# Mutations at the interface of a minibinder and a tetratricopeptide repeat protein

The target was a tetratricopeptide repeat protein from Moraxella bovoculi.

Target sequence: MILEHSLIAPSPSLSLTSSAMASEAEFAQALSYANNQNHGQAFELFNKLAEQGDAAAQNELGYMYVNGQGVRQDYGQAVSWYRKAAEQGLADAQINLGYMYDNGQGVRQDYRQAMAWYQKAHAQGNAKAAHNIGVHYGNGWGVRQNKSTAKEWYGRACDLGDQKGCDKYRELNQQGY

Starting minibinder sequence: MDEALEIAITIAILVSESPPSKDELKYLISELKKLKKKVKSSRIKEAIKRVIKAIERELKENFGENQ

The predicted pose of the binder on its target:
């Protein structure tokens, strides 16, 4: 690796034991553990980072609670961690929290709450959020069913890079909406 | 084990424990950006992006550079 040959040994006065860089190493290591199905070790690191306020780690922890990975499945805990990340503005967590409301997992089912969270994620340019809003209009979940409006939302998801949104837009367009 | 994650972990640890020169930090950012471009997984891309941003902050805080 070129990096080993290009680096100069640090001076003691410039030793960067920065917690920010260490936290990034821990986050990447937690992902590595998760990808290798070392869920206990992944949970330990994500829990540490989540307790420190890391929104992405809070989102990953929520996912682990949903799936019982490294911890006993607990939808209530999942909602709690997703909400913390969502309130910090993490779009992926806002979508995941919306999904929990759509399915009544760890919270009472509430399509309007789900829509509210999806709208916040969409305001950040998230294609999945636009797609999920389209699903709500397509099925009349918490809104009056309107397939022309659903098509518009799928079109927005498509424009943001969601291929499934492109496919749904095309399907509805071909059906005359 | 994804090789891209191991490279990103190694770089993050190295910068944390043995801060490289200004030019070496810029080189590492460039290499991480190339690495991120080759990775398909969005989760791994995000981890690499976080390391890049952390190095950019180190560059700014320690050398006054904006990246």
């Amino acid at each position: 690796m070129i990096l080993e040959h290009s680096l100069i040994a640090p001076s003691p006065s410039l030793s960067l034991t920065s917690s920010a860089m260490a936290s990034e190493a821990e986050f990447a290591q937690a992902l590595s553990y998760a990808n290798n199905q070392n869920h206990g070790q992944a949970f330990e690191l994500f829990n540490k980072l989540a307790e420190q306020g890391d929104a992405a780690a809070q989102n990953e922890l929520g996912y682990m609670y949903v799936n019982g990975q490294g911890v006993r499945q607990d939808y209530g805990q999942a909602v709690s961690w997703y909400r913390k990340a969502a309130e910090q503005g993490l779009a992926d967590a806002q979508i995941n929290l919306g999904y929990m409301y759509d399915n009544g997992q760890g919270v009472r089912q509430d399509y309007r709450q789900a829509m509210a969270w999806y709208q916040k994620a969409h305001a950040q340019g998230n294609a999945k959020a636009a797609h999920n809003i389209g699903v709500h209009y397509g099925n009349g979940w918490g809104v009056r069913q309107n397939k022309s409006t659903a098509k518009e939302w799928y079109g927005r998801a498509c424009d943001l890079g969601d291929q499934k949104g492109c496919d749904k837009y095309r399907e509805l367009n071909q059906q005359g909406y | 084990m994804d090789e891209a994650l191991e490279i990103a972990i190694t770089i993050a640890i190295l910068v944390s424990e043995s801060p490289p020169s200004k030019d070496e930090l810029k080189y590492l950012i460039s290499e991480l950006k190339k690495l991120k471009k080759k990775v398909k997984s969005s989760r791994i891309k995000e981890a690499i992006k976080r390391v890049i941003k952390a190095i950019e902050r180190e560059l700014k805080e320690n050398f006054g550079e904006n990246q």

All structures and binding effects came from computation rather than measurement.

## Helix 3 and the surface around target L31

The first design carried R43F+N62I. Binder R43 had rested against target L31 and formed a salt bridge with E60, while binder N62 had grazed target L16. The pair was predicted to strongly disfavor binding. No reliable binding arrangement emerged, leaving the cause unclear.

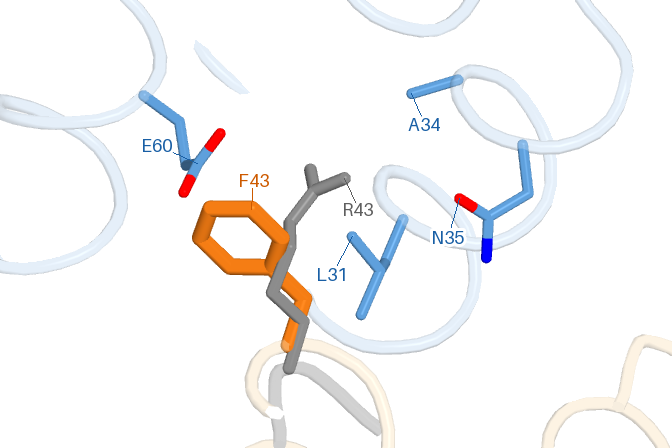
R43F is shown near target L31 and E60, with the old side chain gray, the new one orange and target residues blue. Here and below, any dashes link polar atoms that lie close in one sampled model; some don't hold up in repeat predictions, and the text doesn't count them.

In M1Q+Y27F+V51L+N62Q, binder M1 and Y27 had lacked stable contacts, while V51 and N62 had brushed target E24 and L16, respectively. Predicted affinity was maintained, and the starting design was kept. The binder shifted, losing contacts with target S32 and M21, and its new residues made only glancing contacts at most.

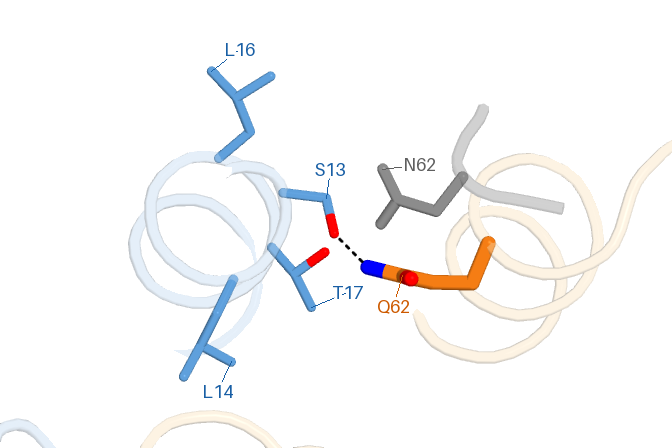
N62Q is shown beside target S13, L16 and T17.

The next design combined I13T+S42K+R43L+I55L. Binder I13 had skimmed target A25, S42 had lacked a steady partner, R43 had engaged target L31 and E60, and I55 had lain against target M21. This binder was predicted to outperform the running best and replaced it. Binder K42 formed a salt bridge with target D92, and the leucines preserved the packing on target L31 and M21. A shift also brought binder S16 against target A22 and binder A47 against target A28, although binder E6 and E58 lost contacts. The new charge pair and packing may both have helped, but no mutation was isolated.

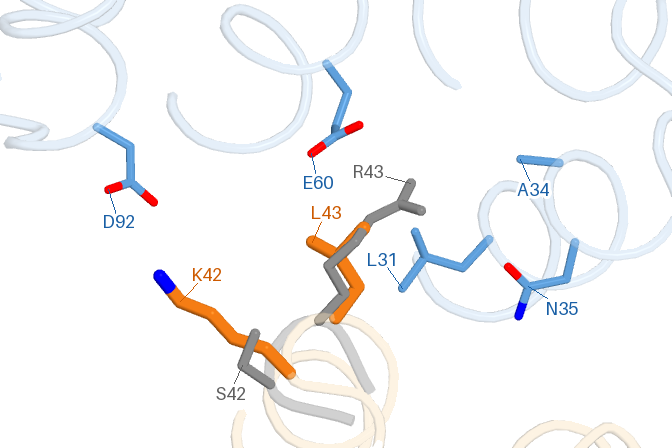
R43L and S42K are shown with target L31, E60 and D92.

## Helix 1 along target M21 to S32

In M1S+S16A, binder M1 had made no lasting contact, whereas S16 had packed against target S18, M21 and A22, with a backbone hydrogen bond to S18. The variant gained predicted affinity and became the running best. Binder A16 retained only the contacts with target M21 and A22, and binder S1 stayed free. Alanine favors helices and has no hydroxyl to bury, which may have suited this nonpolar patch, though M1S could have contributed.

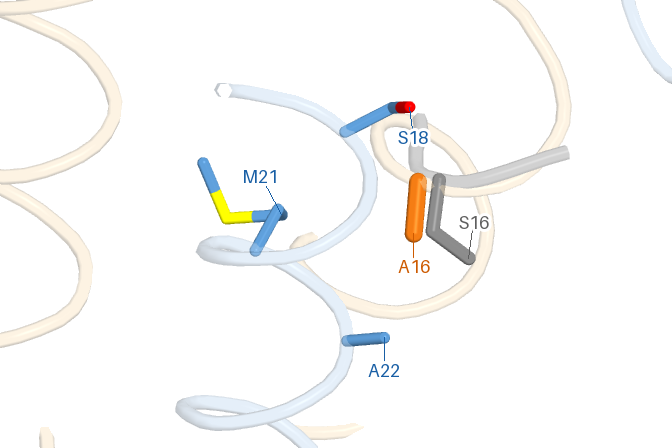
S16A is shown against target S18, M21 and A22.

A16T+V51P altered that alanine, seated on target M21 and A22, and binder V51, which had lightly touched target M21 and E24. The complex was expected to form far less readily. The binder could not be placed with confidence. Proline probably disrupted helix 3, and the branched threonine may have crowded the target.

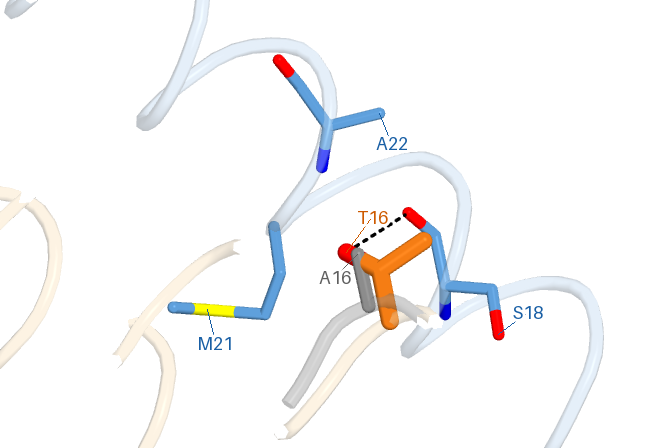
A16T is shown near target S18, M21 and A22.

A16F+L28V changed the same alanine along with binder L28, a helix 2 residue without a steady partner. The computed strength of binding shrank sharply. Binder F16 lay against target S18, S19 and M21, and binder V28 reached target L3. Despite further new contacts, binder I9, A12 and V15 lost packing, suggesting that the bulky ring had pushed helix 1 out of place.

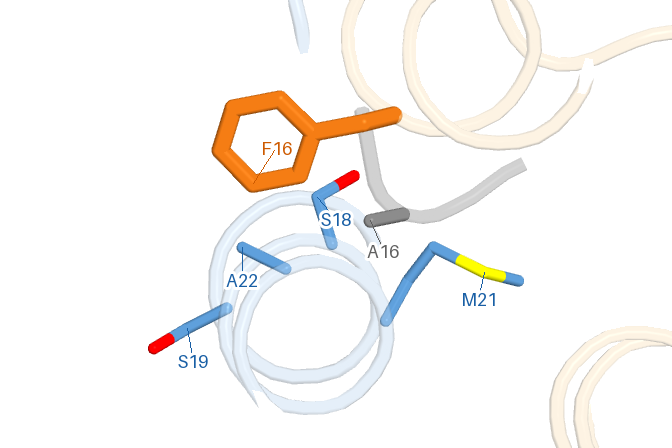
A16F is shown among target S18, S19, M21 and A22.

In L5F+E58D, binder L5 had nestled among target A28, L31 and S32, and binder E58 had leaned on target T17. These mutations were predicted to weigh heavily against binding. No dependable model of the complex resulted, so the effects of the larger ring and the shorter acid could not be separated.

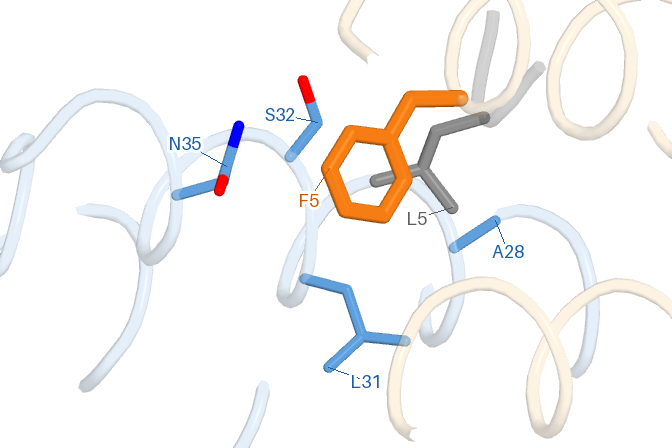
L5F is shown with target A28, L31 and S32.

L5F+L14M paired the same replacement of L5 with one at binder L14, which had no stable target contact. The variant's predicted affinity decreased. Binder F5 touched target L31, S32 and N35 but not A28, and the displaced binder lost its salt bridge to target D92. With both F5 designs faring worse, leucine probably fitted this site better than a rigid aromatic ring.

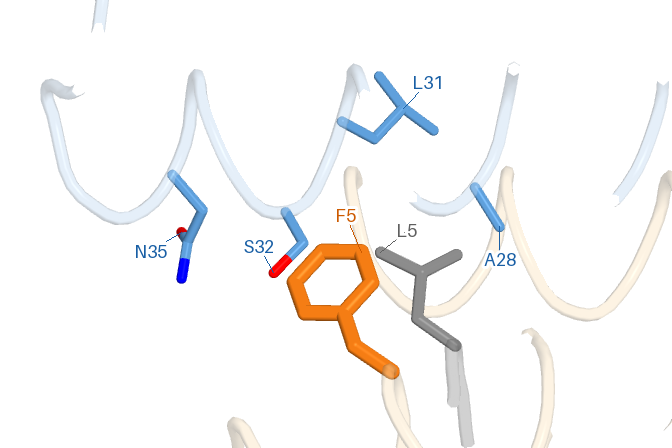
L5F is shown beside target A28, L31, S32 and N35.

## Helix 3 and its neighbors near target E24 and F27

L14K+A47G changed the noncontacting binder L14 and binder A47, which had sat against target F27 and A28. This binder was predicted to underperform the running best. Binder K14 found no partner, and G47 merely brushed target L31 in a shifted complex. Glycine removes a packing methyl group and loosens helices, either of which could explain the loss, although lysine may have played a part.

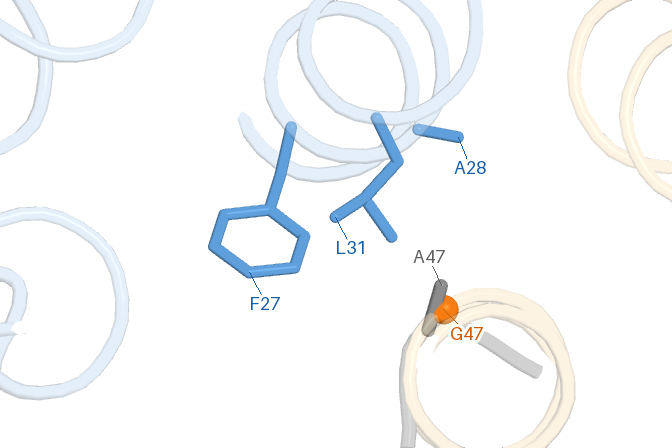
A47G is shown facing target F27, A28 and L31.

In A54M+E58S, binder A54 had contacted target M21, and binder E58 target T17. The variant kept its predicted affinity but was not adopted. Binder M54 packed against target E24, while binder S58 had no partner. A shift paired binder R57 with target E24 and set binder E46 against target F27, perhaps offsetting packing lost along helix 1.

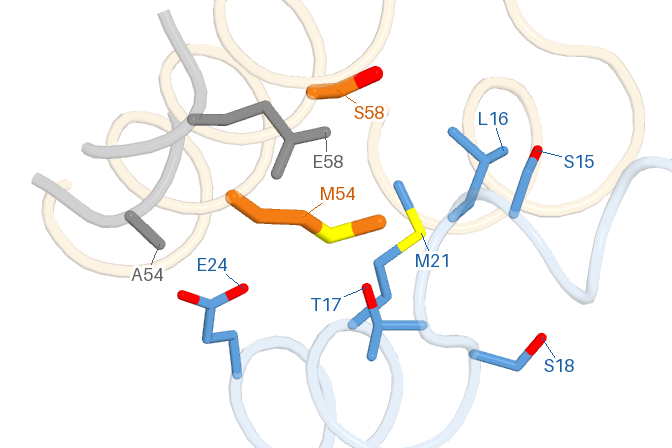
A54M and E58S are shown with target T17, M21 and E24.

In L14K+E24Y+I44E+V51E, binder L14 and E24 had lacked steady contacts, I44 had grazed target N35, and V51 had grazed target M21 and E24. The complex was predicted to form much less readily. No trustworthy arrangement was found. Replacing two hydrophobic residues with glutamates may have destabilized the binder's fold, and binder E51 may also have repelled target E24.

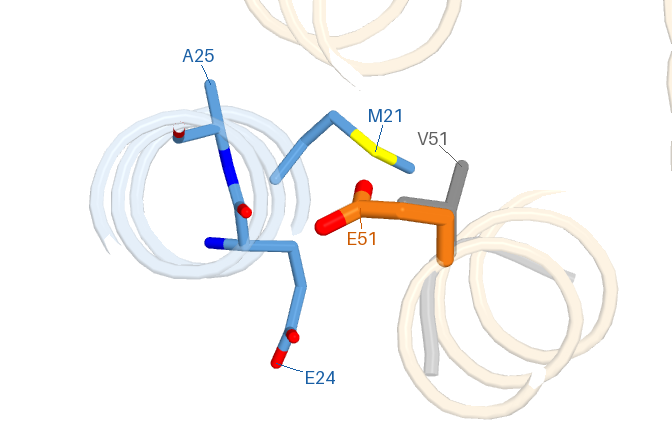
V51E, laid onto the earlier design's pose, is shown near target M21, E24 and A25.

S18T+N62Q altered two binder residues without lasting target contacts, one in a loop and one in helix 3. The modelled strength of binding persisted, and the running best stood. Neither new residue engaged the target, which probably explains why these conservative changes mattered little.

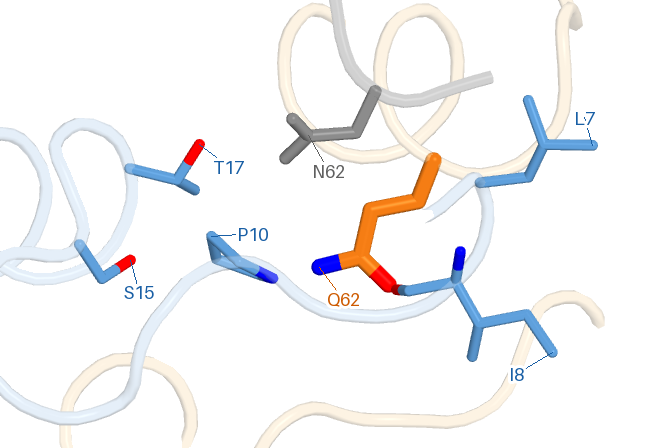
N62Q is shown with target L7, I8, P10, S15 and T17.

In T13I+L55R, binder T13 had skimmed target A25, and binder L55 had packed against target M21. The pair was computed to strongly disfavor binding. Binder R55 formed a salt bridge with target E24 and binder I13 brushed target T17, but helix 1 lost packing on target M21 and A25. Since I13 restored a starting residue, arginine was the likelier cause, apparently trading hydrophobic burial for a charge pair.

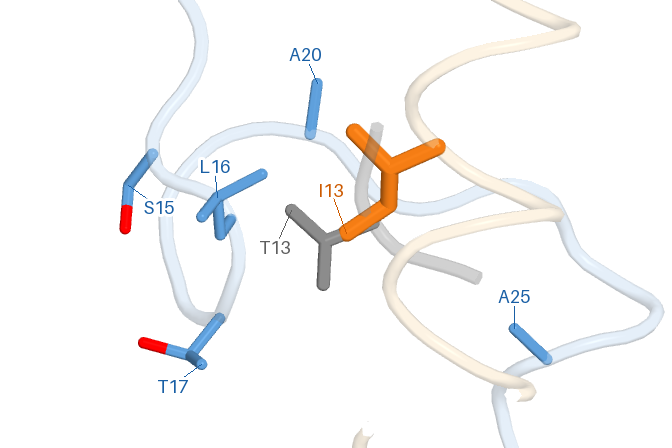
T13I is shown near target T17, A20 and A25.

In V15A+E46L, binder V15 had touched target M21, while binder E46 had no regular partner. Predicted affinity increased, and both mutations were carried forward. Binder A15 still reached target M21, and binder L46 now lay against target F27. Covering that aromatic ring with leucine plausibly helped, though alanine's smaller size and helical preference may have contributed too.

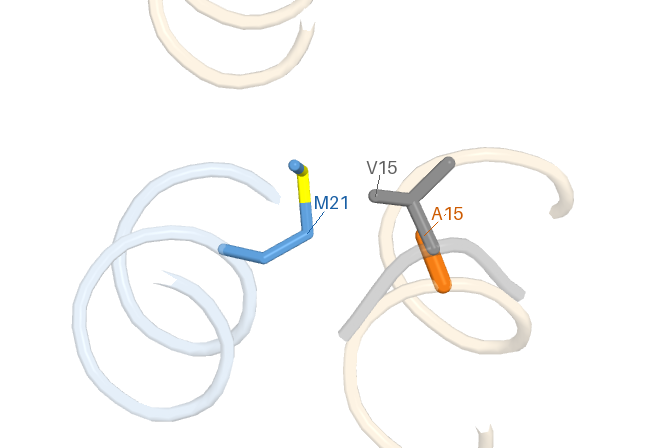
V15A is shown against target M21.

## Polar contacts and the surroundings of target M21

In E6S+R50K, binder E6 had regained its hydrogen bond to target S32, while binder R50 had packed against target E24 and F27 and formed salt bridges with E24 and D54. This binder was predicted to fall far short of the running best. Binder S6 lost the hydrogen bond, and K50 kept the packing but bridged only to target D54. Serine was probably too short, and lysine lacks the broad guanidinium group that helps arginine span two acids. Either loss could have dominated.

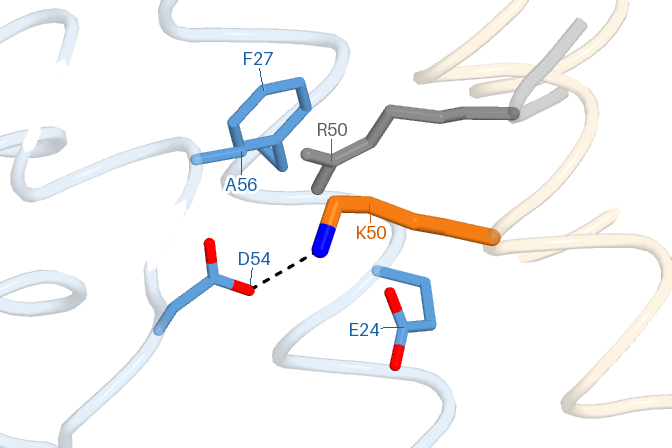
R50K is shown with target E24, F27 and D54.

P20M+E61R changed binder P20, a loop residue without stable contacts, and E61, which had grazed target T17. The variant kept its computed affinity and was not retained. Binder M20 stayed free, while R61 formed a hydrogen bond with target T17, perhaps worth little at an edge where water competes.

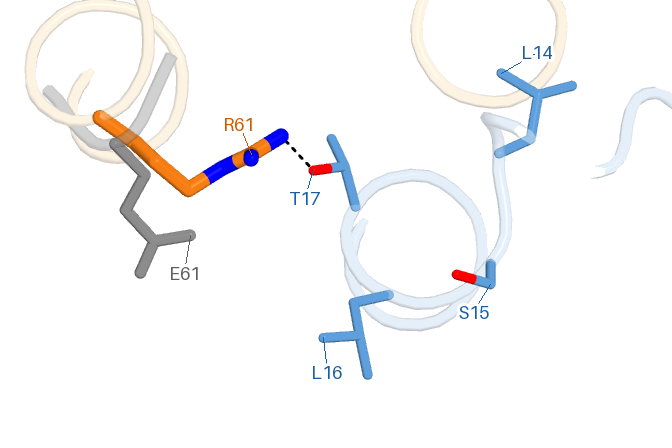
E61R is shown beside target L14, S15, L16 and T17.

In T10S+K22E, neither original binder residue had steadily touched the target. The complex was expected to form about as readily, leaving the running best unchanged. Both replacements also lacked contacts, suggesting that these positions were tolerant because they lay outside the interface.

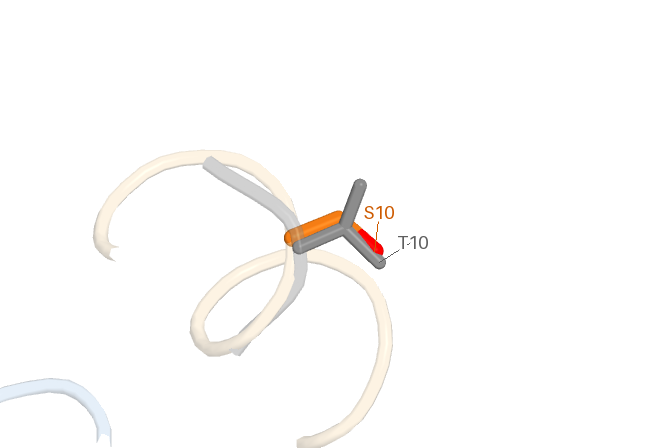
T10S is shown with no target residue close enough to be drawn.

In A16V+L46I, binder A16 had rested on target M21 and A22, and binder L46 on target F27. The predicted strength of binding shrank greatly. Binder V16 kept alanine's partners, but A15 lost its contact with target M21, and I46 only grazed target F27. Both replacements branch next to the backbone, which may have crowded position 16 and limited the reach of position 46.

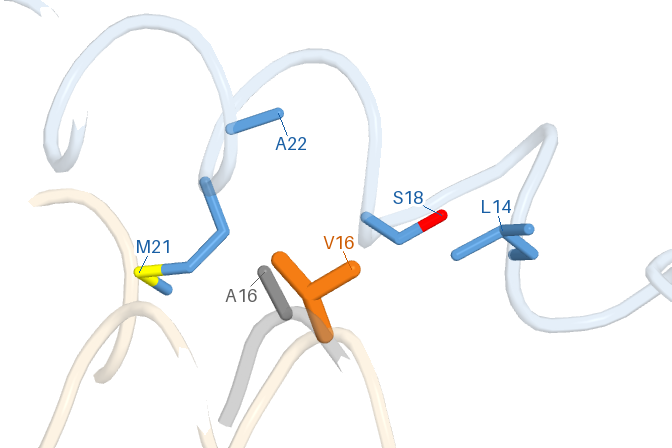
A16V is shown near target S18, M21 and A22.

## The interface as a whole

The best design carried M1S+I13T+V15A+S16A+S42K+R43L+E46L+I55L. It was predicted to bind far better than the starting design, through a confidently modelled interface.

Final minibinder sequence: SDEALEIAITIATLAAESPPSKDELKYLISELKKLKKKVKSKLIKLAIKRVIKALERELKENFGENQ

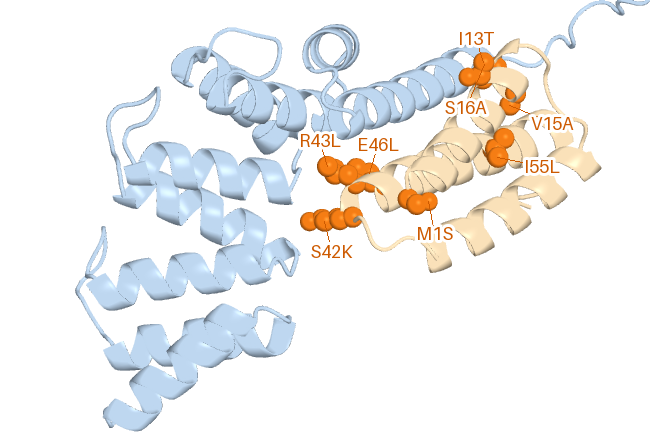
The final complex is shown with the target pale blue, the binder pale orange and side chains that differ from the start as orange spheres.

The predictions favored a closely fitted nonpolar face on binder helices 1 and 3. Alanines at binder positions 12, 15, 16 and 54, together with L55, surrounded target M21. Binder L5, I9, L43, L46 and A47 covered the target stretch from F27 to S32. Long polar side chains completed the interface, with binder R50 bridging target E24 and D54, binder K42 pairing with target D92, and binder E6 reaching target S32.

Because mutations came in groups, individual preferences remained inferences. The predictions argued against aromatic residues at binder positions 5 and 43, branched or bulky ones at 16, isoleucine at 46, glycine at 47, proline at 51, charges at 44, 51 and 55, and shorter side chains at 6 and 50. Above all, they favored keeping both helices seated, since new contacts brought no net gain when they cost helix 1 its packing on target M21 and A25.